# Reshaping an antibody Fv against a cyanobacterial phosphatase

An arginine projects from a helix of this cyanobacterial phosphatase into the seam between the antibody's VH and VL domains. Several acidic side chains lie to one side of it, a histidine and a valine to the other. Every structure and binding outcome here comes from computation, not measurement.

Target sequence: MAQIYNFLQLEDDIATAGQPTEAQFAAIQAAGYHVVINLAPPSSTNALPNEQALVEAQGMTYVHIPVLWEEPTLADVQQFFGILQAYAETPVFIHCAKNMRVSAFMYLYRRLCEGVDETVAKRALHAMWVPNDRWQTFIEQVVQYYQQH

Starting Fv: VH: EVQLQESGPSLVKPSQTLSLTCSVTGDSFTINLPSWIRKFPGNKLEYMGYISGEGDTEYHPSLKSRISITRDTSKNQYYLQLNSVTTEDTATYYCASGLFDVWGAGTTVTVSS VL: DIVLTQSPATLSVTPGDSVSLSCRASQSVKSHLHWYQQKSHESPRLLIKYRSELASGIPSRFSGSGSGTDFTLSINSVETEDFGMYFCQQEYHAFLTFGGGTKLEIK

In silico complex, binder last:
């Protein structure tokens, strides 16, 4: 598991990473994960065109939520939160190309759904990257939405 | 494999500035979020703060007025500066990475006149 | 601020005994609790993350359980190499906080 690109575990039974190789899905299954969530669109660096088949061949469930790097949306976040809540009792592995989209979405999940303190959640995000202006604006917009609703 | 090693003076006088260096050796692509932690006499551990790979810092509120964490990426070195020390700053100082899965060996600093 | 209270402060045992170490949080940390071991003259070593997940290379005689405010580290059949300090640490509330430690020593 730790050999998967940019691997980081952020929650009980939730692991995050960059793009796994084809061979690494067997290790993900062997570590006890039952669901793979991919946030990378098919145009991402090192994307695997057959990833759904690879994941399902291991007996795992595959969920694809393609998040555009240039235009992440509130709808993407809402879908992501819904999937994590639906699989709350199941070990989940979440990846994109470099764990940048995933770490930002997990920051939002941990802060807004799990109630992790903002500074603690931000520390884990900063282990992967400090969001650029576009992603920081997006993050703030999502937070404002959930604070009003 | 990544290794962390702290260095600096073992004795600092009250009111002076404590300066420590964390040197990173091995494959640096696996070190995330260099952080400083100290252990007081009596085995109390205190998280002090971090610096990100992009230079952003965050500090424990109780230290924020006196602490500075900086880096030199060309040397793979990270620095702790703690101003206006007192005997209460006597501790073993560690640098660590990520979710504290890799720790340096630690360096003991005594603050005494 | 959140306080993590570890008990007992010292636990004296004979090798081969099974033991449990307690960590109690003053507020819920849900599952965001980690355990570290520190042997004499060594650096801290991550044992357990997120209450129950063994860190890489940690023997299966170590296990963790609990949630919310009450957490337990268990060592099944203590070995001589296990003597030392054990710390819990929370990653839910600002700021990252360690417990006061439990010393595991030979009886």
């Amino acid at each position: 598991m730790a050999q998967i690109y940019n691997f980081l575990q952020l929650e009980d039974d939730i692991a995050t990473a960059g793009q796994p190789t084809e061979a690494q899905f067997a290790a993900i299954q062997a570590a006890g994960y039952h669901v793979v969530i991919n946030l990378a669109p098919p145009s991402s660096t090192n994307a695997l065109p057959n990833e759904q088949a690879l994941v399902e061949a291991q007996g795992m469930t595959y969920v694809h939520i393609p998040v555009l790097w240039e235009e992440p949306t509130l709808a993407d976040v809402q879908q992501f939160f819904g999937i994590l809540q639906a699989y709350a009792e199941t070990p989940v592995f979440i990846h994109c190309a470099k764990n940048m989209r995933v770490s930002a979405f997990m920051y939002l999940y941990r802060r807004l759904c799990e109630g992790v303190d903002e500074t603690v959640a931000k520390r884990a995000l900063h282990a992967m990257w400090v969001p650029n202006d576009r992603w920081q604006t997006f993050i703030e917009q999502v937070v404002q939405y959930y604070q009003q609703h | 494999e990544v290794q962390l090693q702290e260095s600096g003076p073992s004795l600092v006088k009250p009111s002076q500035t404590l300066s420590l260096t964390c040197s990173v050796t091995g494959d640096s692509f696996t070190i995330n979020l260099p952080s400083w932690i100290r252990k007081f006499p009596g085995n109390k551990l205190e998280y002090m703060g971090y610096i990100s790979g992009e230079g952003d810092t965050e500090y424990h509120p109780s230290l924020k007025s006196r602490i500075s964490i900086t880096r030199d990426t060309s040397k793979n070195q990270y620095y702790l500066q703690l101003n206006s020390v007192t005997t209460e700053d006597t501790a073993t100082y560690y640098c660590a990475s990520g979710l504290f899965d890799v720790w340096g060996a630690g360096t003991t600093v005594t603050v005494s006149s | 601020d959140i306080v993590l209270t570890q008990s007992p402060a010292t636990l004296s045992v004979t090798p081969g005994d099974s033991v449990s170490l307690s960590c109690r949080a003053s507020q819920s940390v849900k599952s965001h609790l980690h355990w570290y071991q520190q042997k004499s003259h060594e650096s801290p070593r991550l044992l357990i993350k997120y209450r129950s997940e063994l860190a890489s290379g940690i023997p299966s005689r170590f296990s963790g359980s609990g949630s919310g405010t009450d957490f337990t580290l268990s060592i099944n059949s203590v070995e001589t190499e296990d003597f030392g300090m054990y710390f819990c640490q929370q990653e839910y509330h600002a700021f990252l906080t360690f417990g006061g430690g439990t010393k595991l020593e030979i009886k």

Numbering runs sequentially along each chain. Binder residues carry a VH or VL label; unlabelled residues belong to the target. VH surrounds that arginine, Arg123, and reaches His126 and Val130, while VL faces Gln9 to Asp12 and Glu114 to Asp117. The starting Fv is the first working design, and each new design is made from and compared with the current one.

## VL R51Y + VL Y92K

Predicted binding for this variant is far weaker than for the working design. Originally, VL Arg51 in CDR-L2 forms a salt bridge with Asp12, and VL Tyr92 in CDR-L3 lies along Glu114 to Val116, hydrogen bonding to the backbone. The variant yields no reliable pose, so its contacts are unknown. Losing either the charge pair or the ring could be responsible.

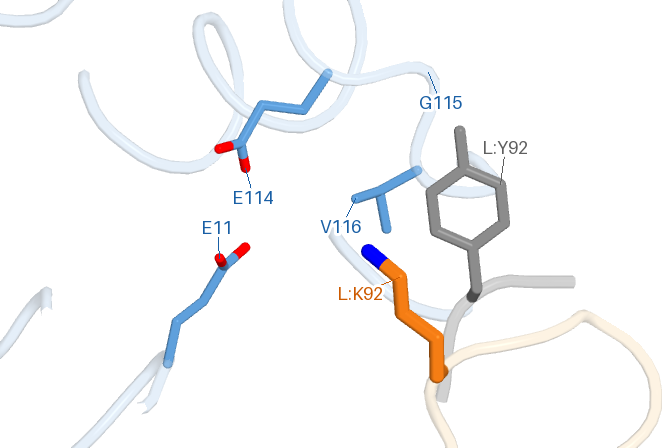
VL Y92K near Glu11, Glu114, Gly115 and Val116, with the old side chain gray, the new one orange and target residues blue. Throughout, dashed lines are the polar contacts of just the one model drawn; only those that persist from model to model count as bonds in the text.

## VL E53I

Modelled binding improves under this replacement. VL Glu53 in CDR-L2 hydrogen bonds to Gln9 and the Asp13 backbone, but puts negative charge beside Asp12 and Asp13. Isoleucine instead packs against Gln9 and Asp12. Relief from repulsion probably outweighs the lost hydrogen bonds. This becomes the working design.

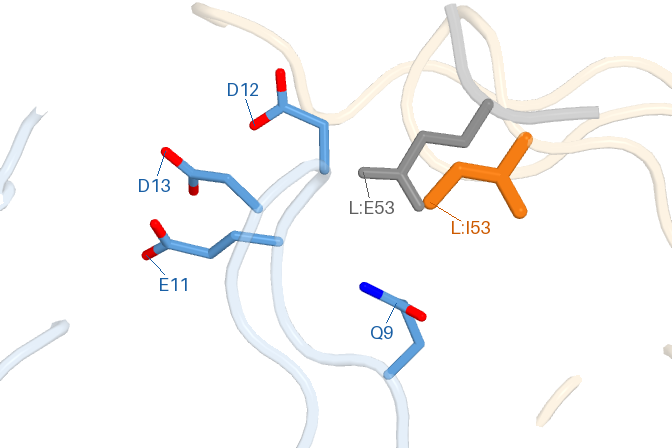
VL E53I beside Gln9, Glu11, Asp12 and Asp13.

## VH L99M + VL H32K

These replacements leave the predicted hold on the target about as it was. In CDR-H3, VH Met99 touches Leu8 just as leucine does. In CDR-L1, VL His32 rests against Glu11, whereas lysine bridges to Glu11 and Glu114 and touches Val116. Desolvating a flexible, charged side chain may cancel what those bridges offer. Neither replacement is kept.

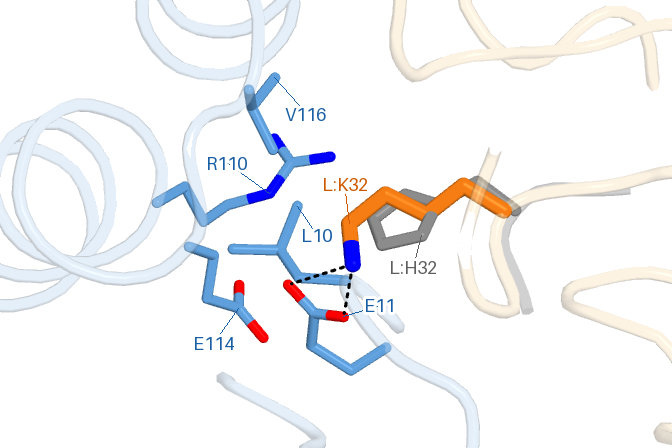
VL H32K among Glu11, Arg110, Glu114 and Val116.

## VH S52T + VH D56V

This mutant should bind more avidly than the working design. In CDR-H2, VH Ser52 only grazes His126 and Val130, while threonine, one methyl larger, packs against both. VH Val56 keeps the aspartate's contact with Val130 but makes it nonpolar. Either replacement could help by matching this greasy patch, and both are carried forward.

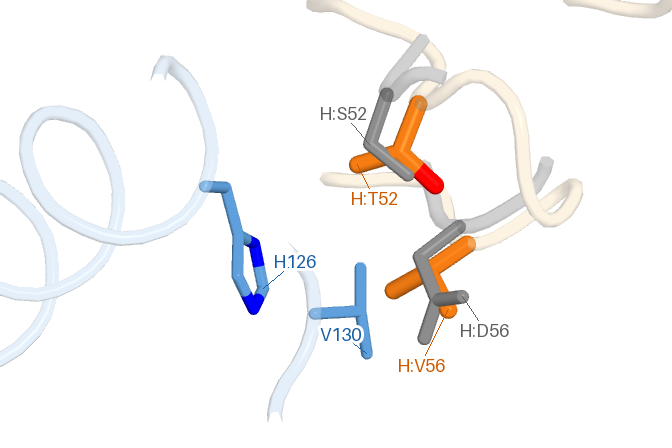
VH S52T + VH D56V beside His126 and Val130.

## VH G98E + VL A94G

This variant is predicted to bind far worse and is dropped. VH Gly98 in CDR-H3 hydrogen bonds to Arg123 through its backbone. Glutamate loses that bond and lies against Ala127 without pairing with the arginine. In CDR-L3, VL Gly94 trades alanine's packing on Asp117 for a backbone hydrogen bond. Crowding near Arg123 or a floppier CDR-L3 could explain the result.

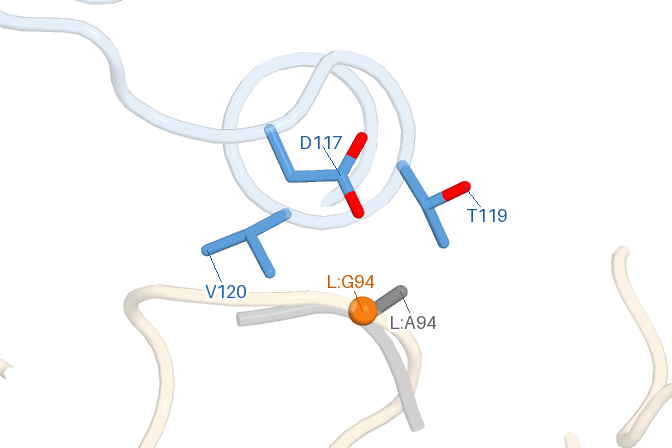
VL A94G near Asp117, Thr119 and Val120.

## VL S31K

Computed binding strength is lower than for the working design. Here VL Ser31 in CDR-L1 hydrogen bonds to Asp12. Lysine forms salt bridges with Glu11, Asp12 and Asp13, but Arg123 loses contacts with VH Tyr47 and VH Phe100. Exposed charge pairs may be too weak to repay that disturbance, and serine stays.

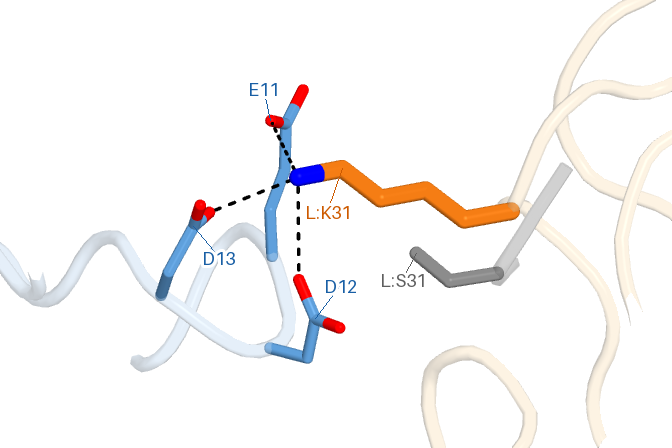
VL S31K facing Glu11, Asp12 and Asp13.

## VL H32Y + VL I53V

Predicted binding improves with this pair. Where VL His32 only leans on Glu11, tyrosine hydrogen bonds to it and also covers Glu114 and Val116. The smaller VL Val53 lets go of Gln9 but still meets Asp12. Nearby, VL Lys30 gains a salt bridge with Glu114, and VL Glu91 switches from Arg123 to Arg110. The broader ring is a plausible cause, though it is not tested alone. Both replacements enter the working design.

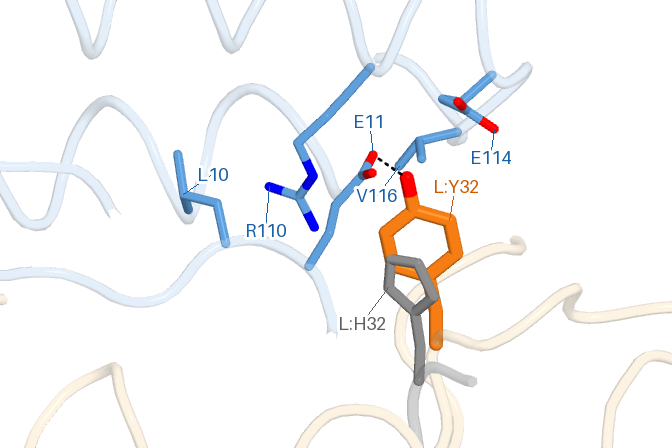
VL H32Y among Glu11, Arg110, Glu114 and Val116.

## VH S35Y + VH G98P

The double mutant should bind far less avidly than the working design. VH Ser35 in CDR-H1 hardly reaches Arg123, and tyrosine presses against it. VH Pro98, however, loses glycine's backbone hydrogen bond and makes no lasting contact. Contacts with His126 and Leu8 also fall away, suggesting that added bulk or a stiffened loop distorts the fit. Both are discarded.

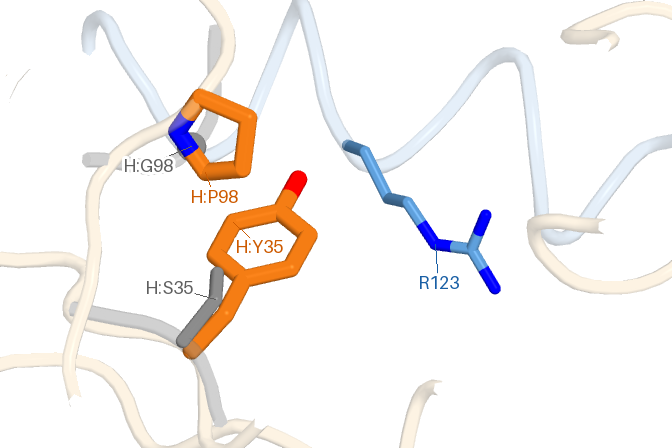
VH S35Y + VH G98P around Arg123.

## VL S31K + VL F95P

The prediction shows no real gain or loss. VL Ser31 now only brushes Asp12, and lysine bridges to Glu11 and Asp12. In CDR-L3, proline gives up the faint contact of VL Phe95 with Thr119. Again the lysine brings no net benefit, and the milder outcome could reflect the proline or the changed background. The working design stands.

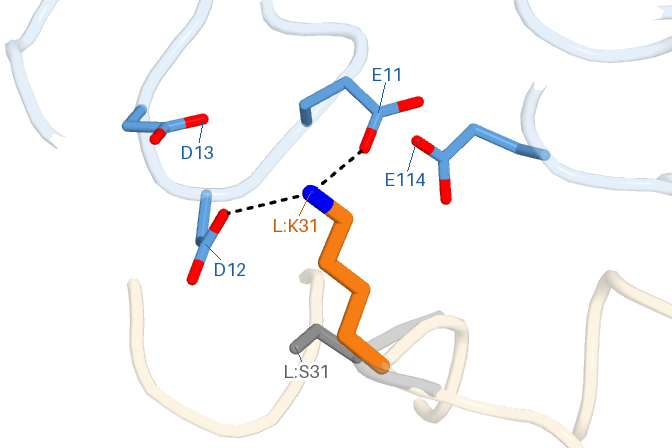
VL S31K near Glu11, Asp12, Asp13 and Glu114.

## VL Y32F + VL R51M

Binding looks weaker in the model than for the working design. Lacking the hydroxyl, VL Phe32 still packs on Glu11 and Val116 but loses the Glu11 hydrogen bond and the Glu114 contact. VL Met51 cannot replace arginine's salt bridge with Asp12. This acidic surface probably needs some of those polar partners, so neither replacement stays.

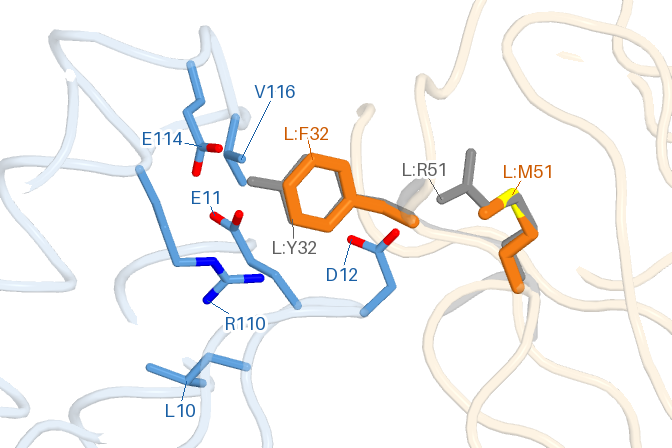
VL Y32F + VL R51M near Glu11, Asp12, Glu114 and Val116.

## VH N32F + VL E91Q

These replacements impair predicted binding. VH residue 32 in CDR-H1 merely skims Ala127 as either asparagine or phenylalanine. In CDR-L3, VL Glu91 pairs with Arg110 and packs on Val120, while neutral glutamine scarcely engages either. The missing charge is the likelier cause, though it is not isolated. The pair is set aside.

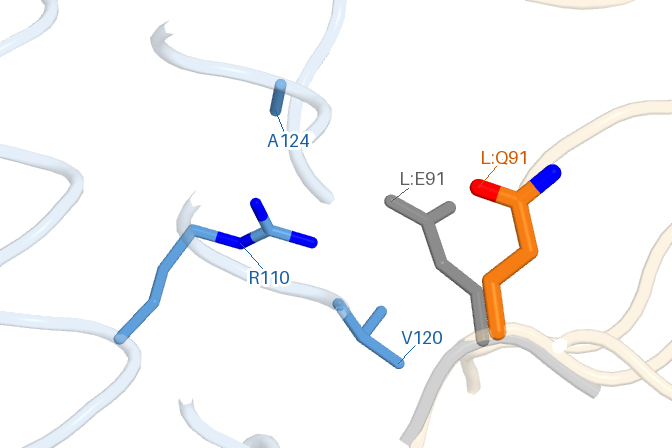
VL E91Q near Arg110, Val120 and Ala124.

## VH L33F + VL Y92F

This pair leaves the modelled grip essentially unchanged. In CDR-H1, VH Phe33 keeps leucine's contacts with His126 and Ala127 but not Arg123. VL Phe92 loses tyrosine's hydrogen bonds to the Glu114 and Gly115 backbone, yet still covers Gly115 and Val116 and keeps its main-chain bond with Asp117. The ring appears to matter more than its hydroxyl. Neither replacement is adopted.

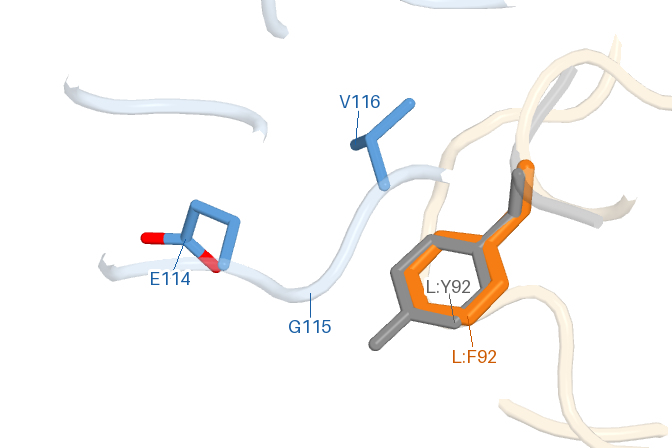
VL Y92F against Glu114, Gly115 and Val116.

## VH G98S + VL Y92S

This mutant is expected to bind far less avidly than the working design. VH Ser98 retains the backbone hydrogen bond to Arg123, but VL Ser92 barely reaches the loop that tyrosine covers. Losing the ring is a reasonable explanation, although any side chain at VH 98 may also be costly. Both are left behind.

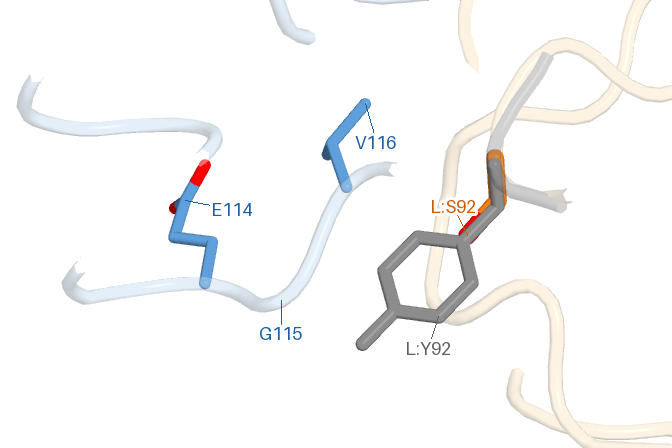
VL Y92S beside Glu114, Gly115 and Val116.

## VH E54M

This variant is computed to bind worse and is not kept. In CDR-H2, glutamate and methionine both pack against Val130. Farther away, VH Tyr47 stops packing on Arg123, but the contacts offer no clear explanation.

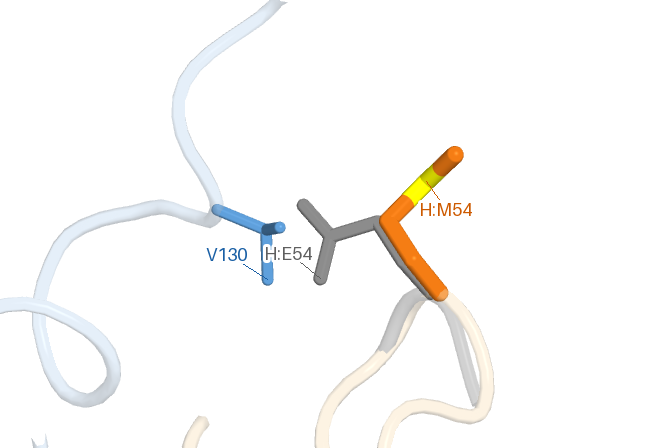
VH E54M beside Val130.

## The final design

The best design overall carries VH S52T + VH D56V + VL H32Y + VL E53V. It is predicted to bind far better than the starting Fv, with a confidently modelled interface.

Final Fv: VH: EVQLQESGPSLVKPSQTLSLTCSVTGDSFTINLPSWIRKFPGNKLEYMGYITGEGVTEYHPSLKSRISITRDTSKNQYYLQLNSVTTEDTATYYCASGLFDVWGAGTTVTVSS VL: DIVLTQSPATLSVTPGDSVSLSCRASQSVKSYLHWYQQKSHESPRLLIKYRSVLASGIPSRFSGSGSGTDFTLSINSVETEDFGMYFCQQEYHAFLTFGGGTKLEIK

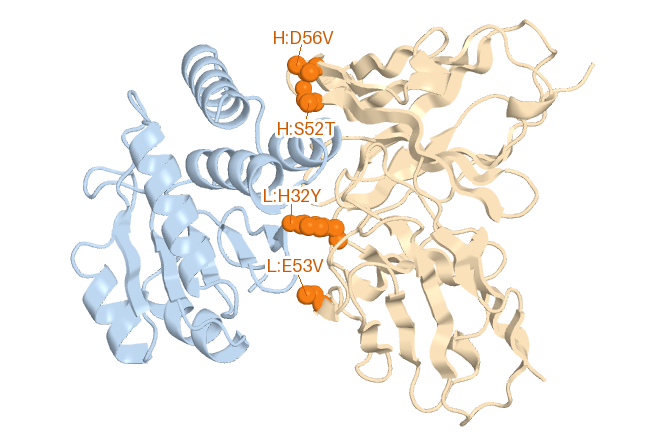
The final complex, with the target pale blue, the binder pale orange and side chains that differ from the start as orange spheres.

## What this target wants

The predictions favor an undisturbed pocket for Arg123, formed by VH Leu33, Tyr47, Tyr50, Gly98 and Phe100 with VL Leu96. Every design that replaces VH Gly98 fares far worse, though always alongside another replacement. Near His126 and Val130, they favor compact, branched side chains at VH 52 and 56, with glutamate retained at VH 54.

On the acidic side, they favor an uncharged aliphatic residue at VL 53, tyrosine at VL 32 and an aromatic ring at VL 92. The salt bridges from VL Arg51 to Asp12 and VL Glu91 to Arg110 appear worth preserving. They argue against negative charge beside Asp12 and Asp13, and against adding lysines at VL 31 or 32, where new salt bridges bring no predicted gain.